Nanobody design against a nuclear transport factor 2 family protein

Target, a nuclear transport factor 2 family protein from Sphingobacteriaceae: MDAAVTTYIDALNYGKIKGLSAVLDQDLKFTVSQGQTILNYNKTQMIESLKAQENIVQNCKTDYTMIESNPGQAIAKVTMKYDGFSKVNFVTLSNTSKGWKITNISSSYN

Starting nanobody, the binder, numbered sequentially along its chain: QVQLVESGGGLVQPGGSLRLSCAASGFTSSLKTVAWFRQAPGKEREGVSWLKTGDGSTTYVDSVKDRFTISRHNANNTVYLQMNMLKPEDTAIYYCAASDLNVKIGIMLDFFYWGQGTQVTVSS

Predicted structure:
């Protein structure tokens, strides 16, 4: 499960798209909240957005913590720190027959 | 789904001008931020200019202030970058980007839609 989160962080920070699709569930739900606005994207939309920035290094420091973990499910809090603000992603993982998969990402914009 | 296509790049002499165009198609009514980015050879992609569609406010990096103007023509869903007094250091691939969010400066990841880029070369 740490490997799936690290793969996601590498895609965010360094544009390293290789292996990203394999750690995302086919029915991934990616939700972004900003103020009273809620936007939903699917796996294809998320991958296409990140591919457009392939190999681009983001100017932020990213840390994560596992805030919930059991044999079948985990939740990671991924914090991206920019100069003067942060973006927080709650990442839900499930242990499937094909390994740990990210099933939901909830992102908020500080 | 939103698609962006840039045009208007080319070779220009120092001191010259170019106008870049970014044609948007698809579900463009939800867009809240449009921007131009550029990437010079061997350098990181950097923001150049941002436009908020809600109030029309614009932001520029210091290196292009008073030389570049971002604008939007709603009737044809086109965003422009007028580039005047061009310098060799403006040589780069220029990318149009857009988001359904009010994107804070410095968060490139929140631009979900990107064009393929158009080359601008400033050389005598």
């Amino acid at each position: 499960m740490d490997a799936a989160v690290t793969t996601y962080i590498d895609a965010l920070n360094y544009g390293k798209i290789k292996g990203l699709s394999a750690v995302l569930d086919q029915d991934l739900k990616f939700t972004v909240s900003q103020g009273q606005t809620i936007l939903n994207y699917n796996k294809t939309q998320m991958i296409e957005s990140l591919k457009a920035q392939e190999n681009i290094v983001q100017n932020c420091k990213t840390d994560y913590t596992m805030i919930e973990s059991n044999p079948g499910q985990a939740i990671a809090k991924v914090t991206m720190k920019y100069d003067g603000f942060s973006k927080v992603n709650f990442v839900t993982l499930s242990n499937t027959s094909k390994g740990w998969k990210i099933t939901n990402i909830s992102s908020s914009y500080n | 789904q939103v698609q962006l296509v840039e045009s208007g790049g080319g070779l220009v002499q120092p001191g010259g001008s170019l106008r870049l165009s970014c044609a948007a198609s698809g579900f463009t009514s939800s867009l809240k931020t449009v921007a131009w980015f550029r990437q010079a050879p061997g350098k990181e992609r950097e923001g150049v200019s941002w436009l908020k569609t809600g109030d029309g406010s614009t932001t520029y990096v210091d290196s292009v202030k008073d030389r570049f103007t971002i604008s939007r023509h709603n009737a044809n869903n086109t965003v422009y970058l007028q580039m005047n007094m061009l310098k060799p250091e403006d040589t780069a691939i220029y990318y149009c980007a857009a988001s359904d969010l009010n994107v804070k400066i410095g968060i490139m990841l929140d631009f979900f839609y990107w064009g393929q880029g158009t080359q601008v070369t400033v050389s005598s």

All structures and binding effects described here are computed predictions, not measurements.

1. What does D100S do to the starting binder, the first reference, whose CDR3 residue Asp100 packs against target Leu39 and hydrogen-bonds to Tyr41? Result: The modelled interaction gets much weaker, and no reliable pose emerges. Serine is shorter and uncharged, so it may be unable to reach Tyr41.

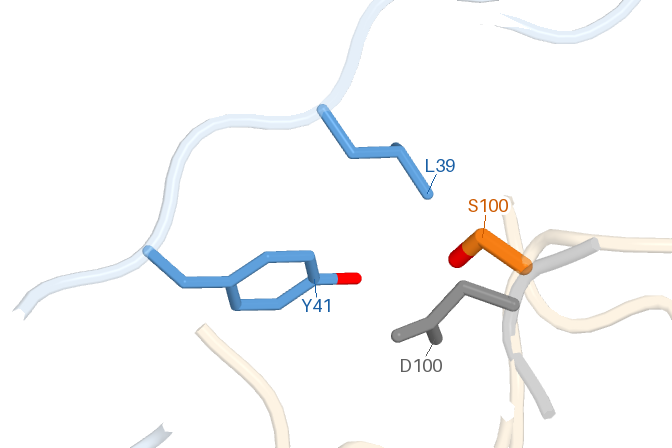
D100S beside target Leu39 and Tyr41, with the old side chain gray, the new one orange and target residues blue. Each close-up shows one of several predicted models, with close polar atoms joined by dashes; some don't hold up in repeat predictions, and the text doesn't count them.

2. How does K104W/F112Y fare, given that in CDR3 Lys104 rests on target Phe85 and Phe112 on target Phe30, Tyr41 and Ser49? Result: A large predicted loss, with no dependable pose. Both substitutions add bulk at existing contacts, which could crowd the interface, but their effects cannot be separated.

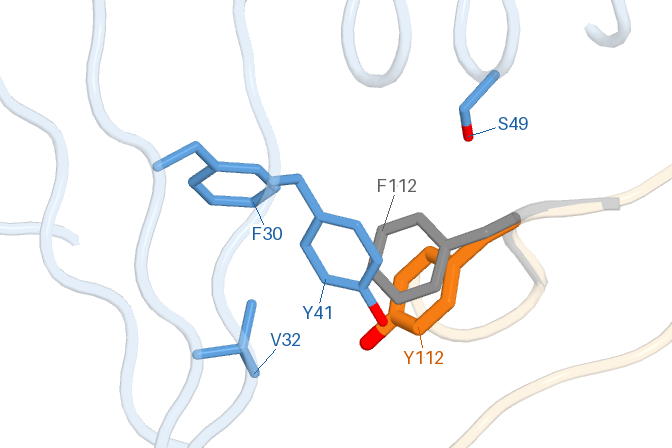
F112Y laid onto the earlier design's pose, with target Phe30, Val32, Tyr41 and Ser49.

3. What comes of G106A, at a CDR3 glycine that makes no lasting contact with the target? Result: The modelled interaction gets weaker. Ala106 makes no lasting contact either, but binder Ile105 replaces Lys104 against target Phe85. That exchange suggests a shifted loop, perhaps because glycine allows backbone angles that alanine resists.

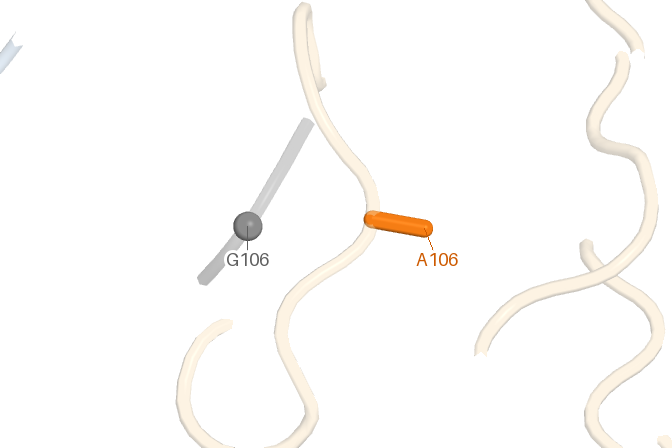
G106A, with the old binder laid onto the new pose and no target residue near enough to draw.

4. What happens with Y113A, which removes a CDR3 ring that only grazes target Tyr41? Result: The predicted loss is large, and the binder cannot be placed with confidence. So light a contact does not explain this; the ring may instead support the loop's own shape.

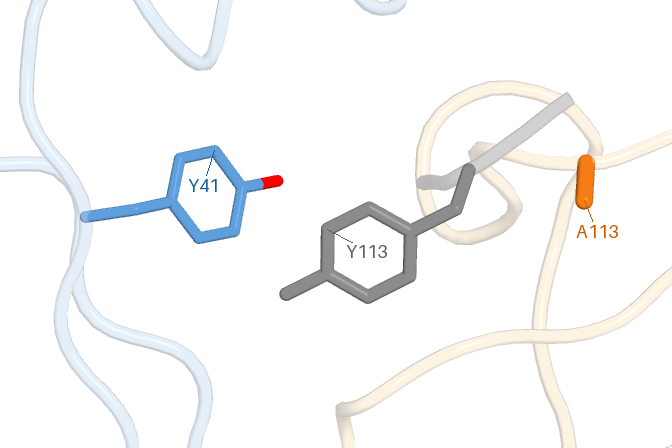
Y113A next to target Tyr41.

5. What is the effect of V103P/D110S in CDR3, where Val103 has no consistent target contact and Asp110 forms a salt bridge with target Lys87? Result: The modelled interaction weakens sharply, leaving no trustworthy pose. Serine gives up the charge that pairs with the lysine, while proline restricts the backbone. Either could be responsible.

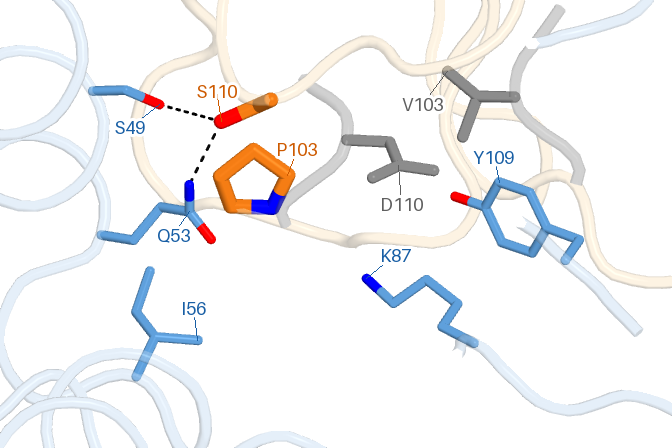
V103P/D110S with target Ser49, Gln53, Ile56, Lys87 and Tyr109.

6. How does I107W/M108H compare, when in CDR3 Ile107 lies against target Tyr82 and Phe85, and Met108 touches target Ile56 and hydrogen-bonds through its backbone to Gln53? Result: A predicted loss. Both new residues keep those contacts, with Trp107 also reaching target Lys87 and His108 packing on Gln53. Elsewhere, binder Leu109 leaves target Leu12. Framework Arg45 loses target Ile56 and its hydrogen bond to the Ala52 backbone, though it now rests on Ala52, and binder Glu44 meets target Asn55. The rings may gain local contact by displacing their neighbours.

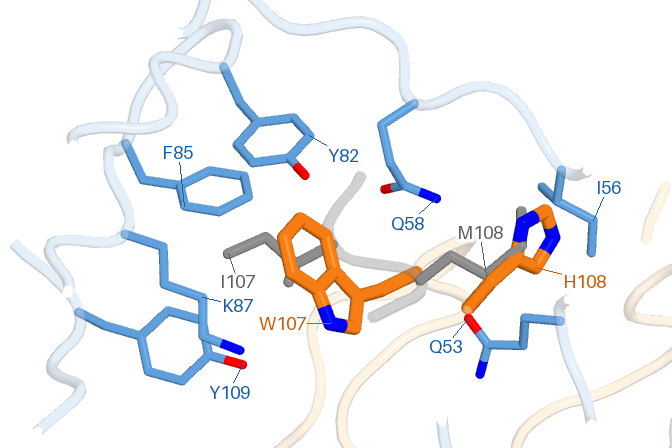
I107W/M108H with target Gln53, Ile56, Tyr82, Phe85 and Lys87.

7. What follows from D100Y/I107L, replacing the aspartate at target Leu39 and Tyr41 and the isoleucine at target Tyr82 and Phe85? Result: The modelled interaction is far weaker, and its geometry is uncertain. Tyrosine puts a large neutral ring in place of a small acid, and leucine moves the side chain's branch point. Either could spoil the fit.

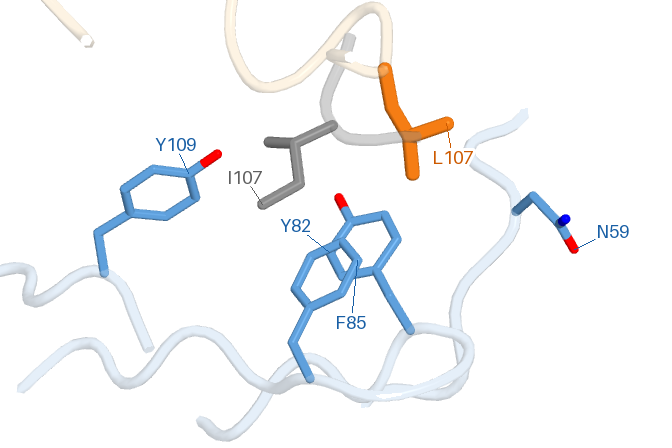
I107L laid onto the earlier design's pose, with target Asn59, Tyr82, Phe85 and Tyr109.

8. What does G106L/D110Y bring, changing both the glycine that stays clear of the target and the aspartate paired with target Lys87? Result: A large predicted loss. Leu106 only brushes target Gln58. Tyr110 packs against target Phe30, Val32 and Lys87 and hydrogen-bonds to Lys87 and Ser107, but cannot form a salt bridge. Other contacts shift: binder Leu109 trades target Gln58 for Phe30, for example, and binder Lys32 and Arg45 lose their hydrogen bonds to target Thr37 and Ala52. The new contacts apparently cannot offset the lost charge, the altered loop, or both.

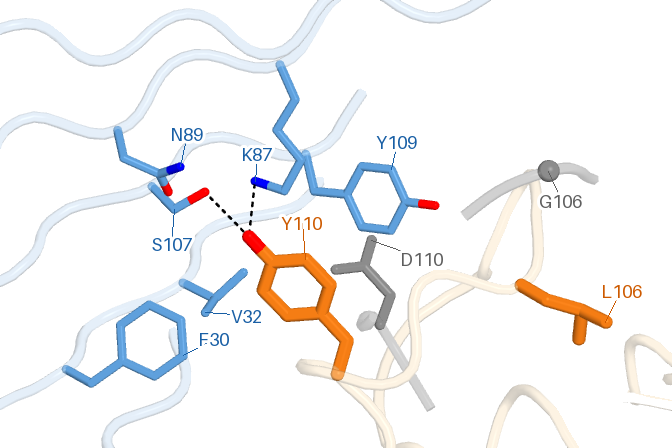
G106L/D110Y with target Phe30, Val32, Lys87, Ser107 and Tyr109.

9. How does D100S/I105V turn out, changing the aspartate bonded to target Tyr41 along with a CDR3 isoleucine that has no regular target contact? Result: The modelled interaction weakens, though less than with D100S alone. Ser100 still touches target Leu39 but lacks the Tyr41 hydrogen bond, a likely cost. Val105 stays off the target, and the backbone of binder Phe111 gains a hydrogen bond to target Ser49. Why valine softens the loss is unclear.

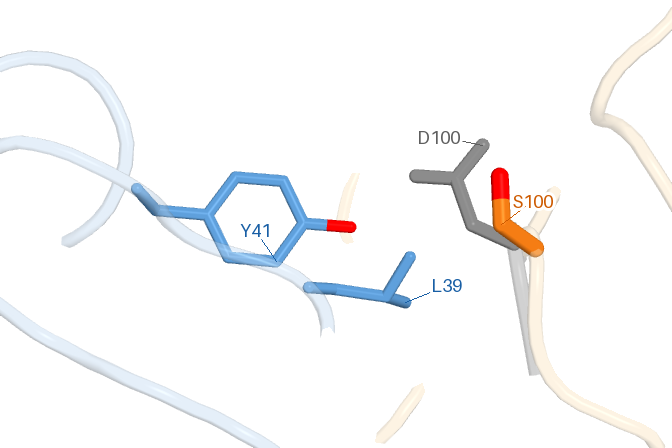
D100S with target Leu39 and Tyr41.

10. What about D100E, which lengthens the acid that touches target Leu39 and hydrogen-bonds to Tyr41? Result: The modelled interaction gets stronger, and this candidate becomes the reference. Glu100 keeps both contacts and also packs against Tyr41. Its extra methylene probably lets it lie along the ring while the carboxylate still accepts the hydrogen bond, a combination that serine does not achieve.

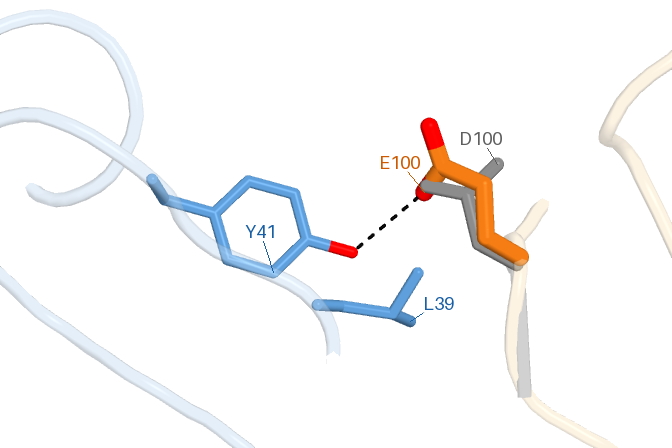
D100E with target Leu39 and Tyr41.

11. What does F112Y do alone, adding a hydroxyl to the ring that sits against target Phe30, Tyr41 and Ser49? Result: The predicted loss is large. Tyr112 touches the same residues. The backbone of binder Phe111 gains a hydrogen bond to target Ser49, while framework Trp114 loses touch with target Gln53. These small shifts do not readily explain so large a drop, although the hydroxyl may be poorly accommodated in this version of the loop.

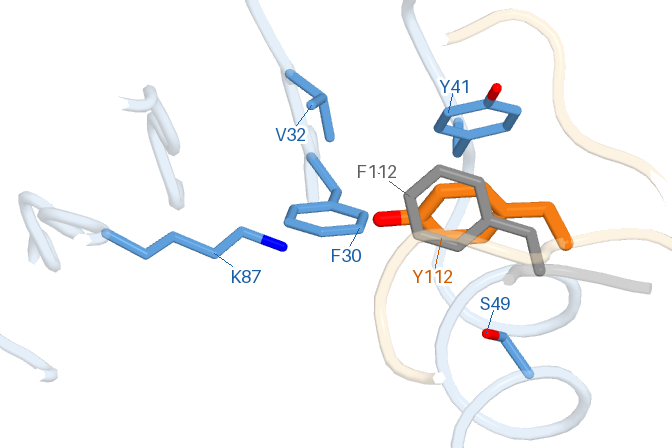
F112Y with target Phe30, Val32, Tyr41, Ser49 and Lys87.

12. Where does L101A/D110E lead, given that CDR3 Leu101 covers target Val32, Gln34 and Leu39, and Asp110 pairs with target Lys87 and, in this reference, also packs on and hydrogen-bonds to target Tyr109? Result: A much weaker modelled interaction, without a credible pose. Alanine removes most of a hydrophobic side chain, and glutamate keeps the charge but may carry it out of position. The candidate does not show which matters more.

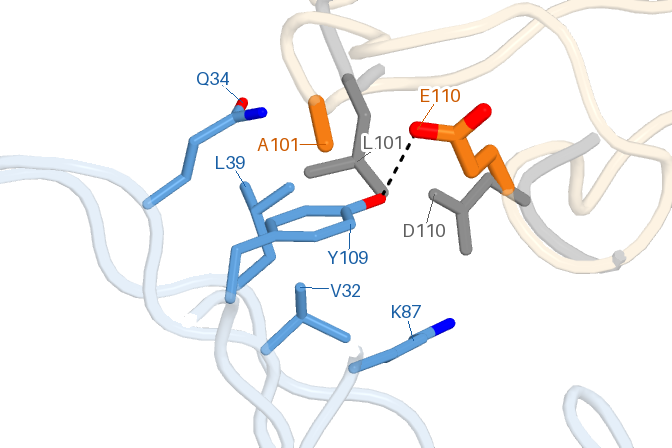
L101A/D110E with target Val32, Gln34, Leu39, Lys87 and Tyr109.

13. How does K104R/I107V perform, when Lys104 leans on target Phe85 and Ile107 on target Tyr82 and Phe85? Result: A predicted gain makes this candidate the reference, with Glu100 retained. Arg104 and Val107 have the same partners as before, so the contacts alone do not explain it. Arginine's flat, charged end may suit an aromatic ring, and valine may fit more easily while staying branched near the backbone. Neither can be credited separately.

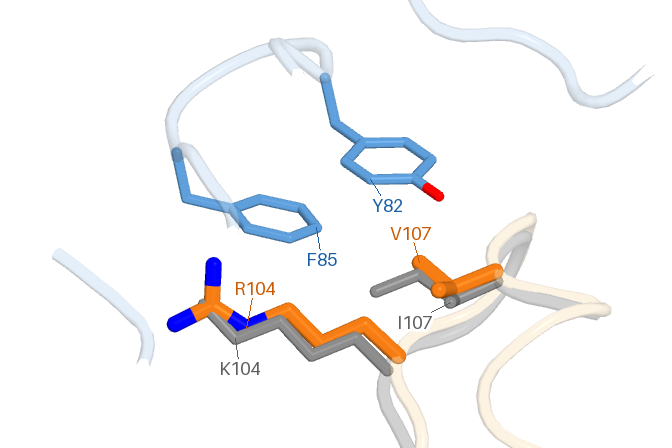
K104R/I107V with target Tyr82 and Phe85.

14. What is the outcome of F111Y/F112Y, where CDR3 Phe111 now hydrogen-bonds through its backbone to target Gln53, and Phe112 contacts target Phe30, Tyr41 and Ser49? Result: The modelled interaction gets stronger, and both substitutions pass into the reference. Tyr111 lacks that hydrogen bond and only skims target Ser49 and Gln53, while Tyr112 keeps the old ring's partners, so the contacts offer no clear reason. Since F112Y alone gives a large predicted loss in candidate 11, its effect seems to depend on context: Tyr111, the substitutions at 104 and 107, or both.

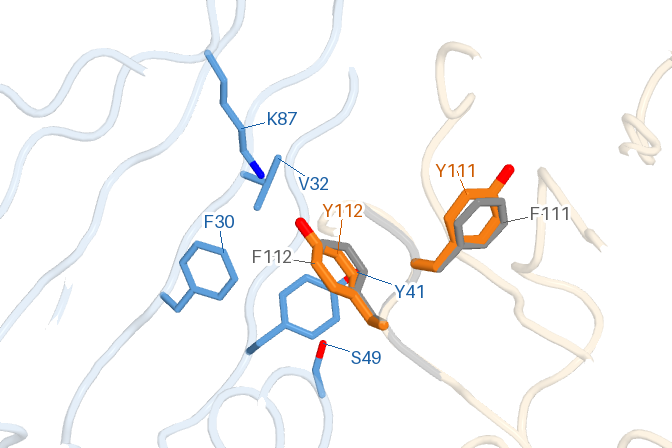
F111Y/F112Y with target Phe30, Val32, Tyr41, Ser49 and Lys87.

15. What does E100L/M108A do, with Glu100 engaging target Leu39 and Tyr41, and Met108 lying against target Gln53 and Ile56 while its backbone bonds to Gln53? Result: A large predicted loss leaves the pose unresolved. Leucine's side chain cannot hydrogen-bond to Tyr41, and alanine offers little packing surface, though it could keep a backbone bond. Both may contribute.

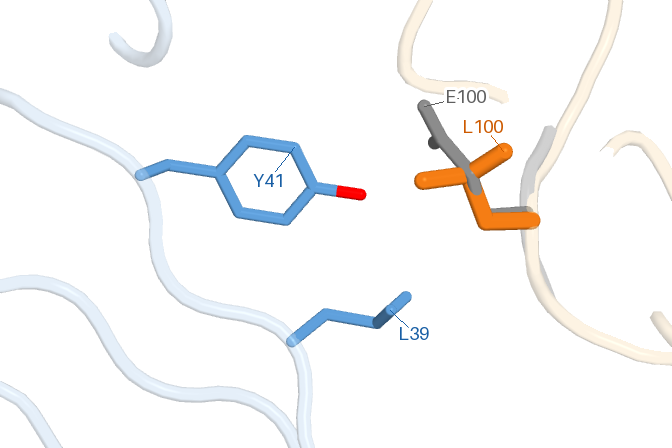
E100L with target Leu39 and Tyr41.

16. How does R104F/L109Y fare, when Arg104 rests on target Phe85 and CDR3 Leu109 nestles among target Leu12, Gln58 and Met80? Result: The modelled interaction becomes far weaker, and no convincing pose is found. Phenylalanine removes the positive charge beside Phe85, and tyrosine may be too large and polar for the leucine's site. Their shares of the loss are unknown.

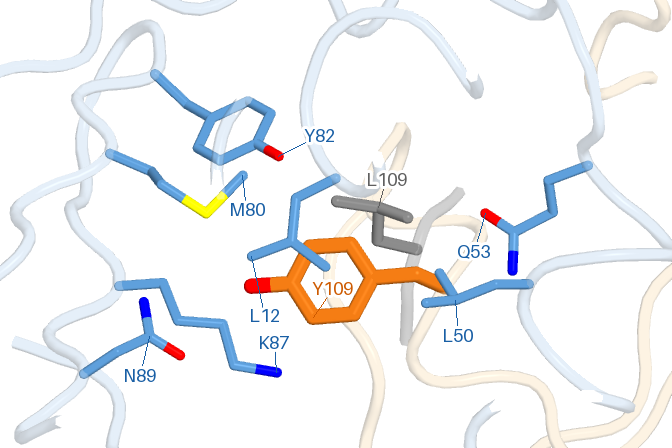
L109Y with target Leu12, Leu50, Gln53, Met80, Tyr82 and Lys87.

The best design overall is candidate 14, carrying D100E/K104R/I107V/F111Y/F112Y. It has a confidently modelled interface and a large predicted gain over the start.

Final sequence: QVQLVESGGGLVQPGGSLRLSCAASGFTSSLKTVAWFRQAPGKEREGVSWLKTGDGSTTYVDSVKDRFTISRHNANNTVYLQMNMLKPEDTAIYYCAASELNVRIGVMLDYYYWGQGTQVTVSS

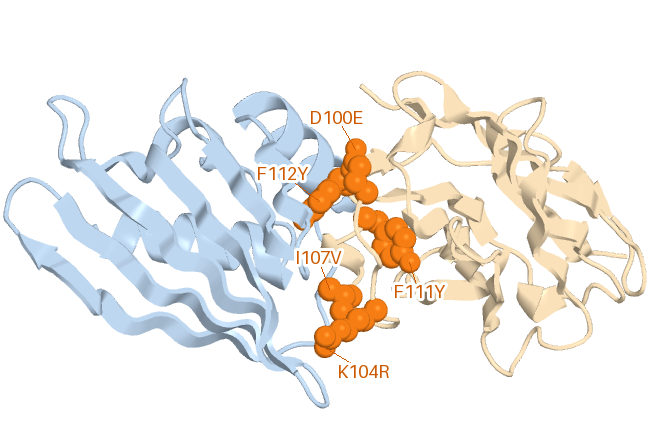
The final complex, with the target pale blue, the binder pale orange and the side chains that differ from the start as orange spheres.

What does this target want from a binder? The predictions favor an interface carried mainly by CDR3, with hydrophobic packing held between acidic side chains. Glutamate at binder position 100, against target Leu39 and Tyr41, is the only gain traced to a single substitution. Asp110 pairs with target Lys87, and every candidate replacing it shows a large predicted loss, though always alongside another substitution.

The favored packing uses medium-sized nonpolar side chains: Leu101 at target Val32 and Leu39, Val107 at Tyr82 and Phe85, Met108 at Ile56, and Leu109 at Leu12 and Met80. Binder Arg104 lies on target Phe85, and an aromatic ring at 112 meets target Phe30 and Tyr41, with tyrosine favored only in the context of the final loop. Outside CDR3, binder Lys32 hydrogen-bonds to target Thr37, while Arg45 and Trp114 engage the region around target Ala52.

The predictions also favor keeping Gly106 and Tyr113, despite their minimal target contact. They argue against neutral residues at 100 and 110 and, on the evidence of paired substitutions only, against aromatic rings at 104 and 107 to 109 or alanine at 101 and 108. Added contacts tend not to help the modelled interaction when they come at the expense of established ones.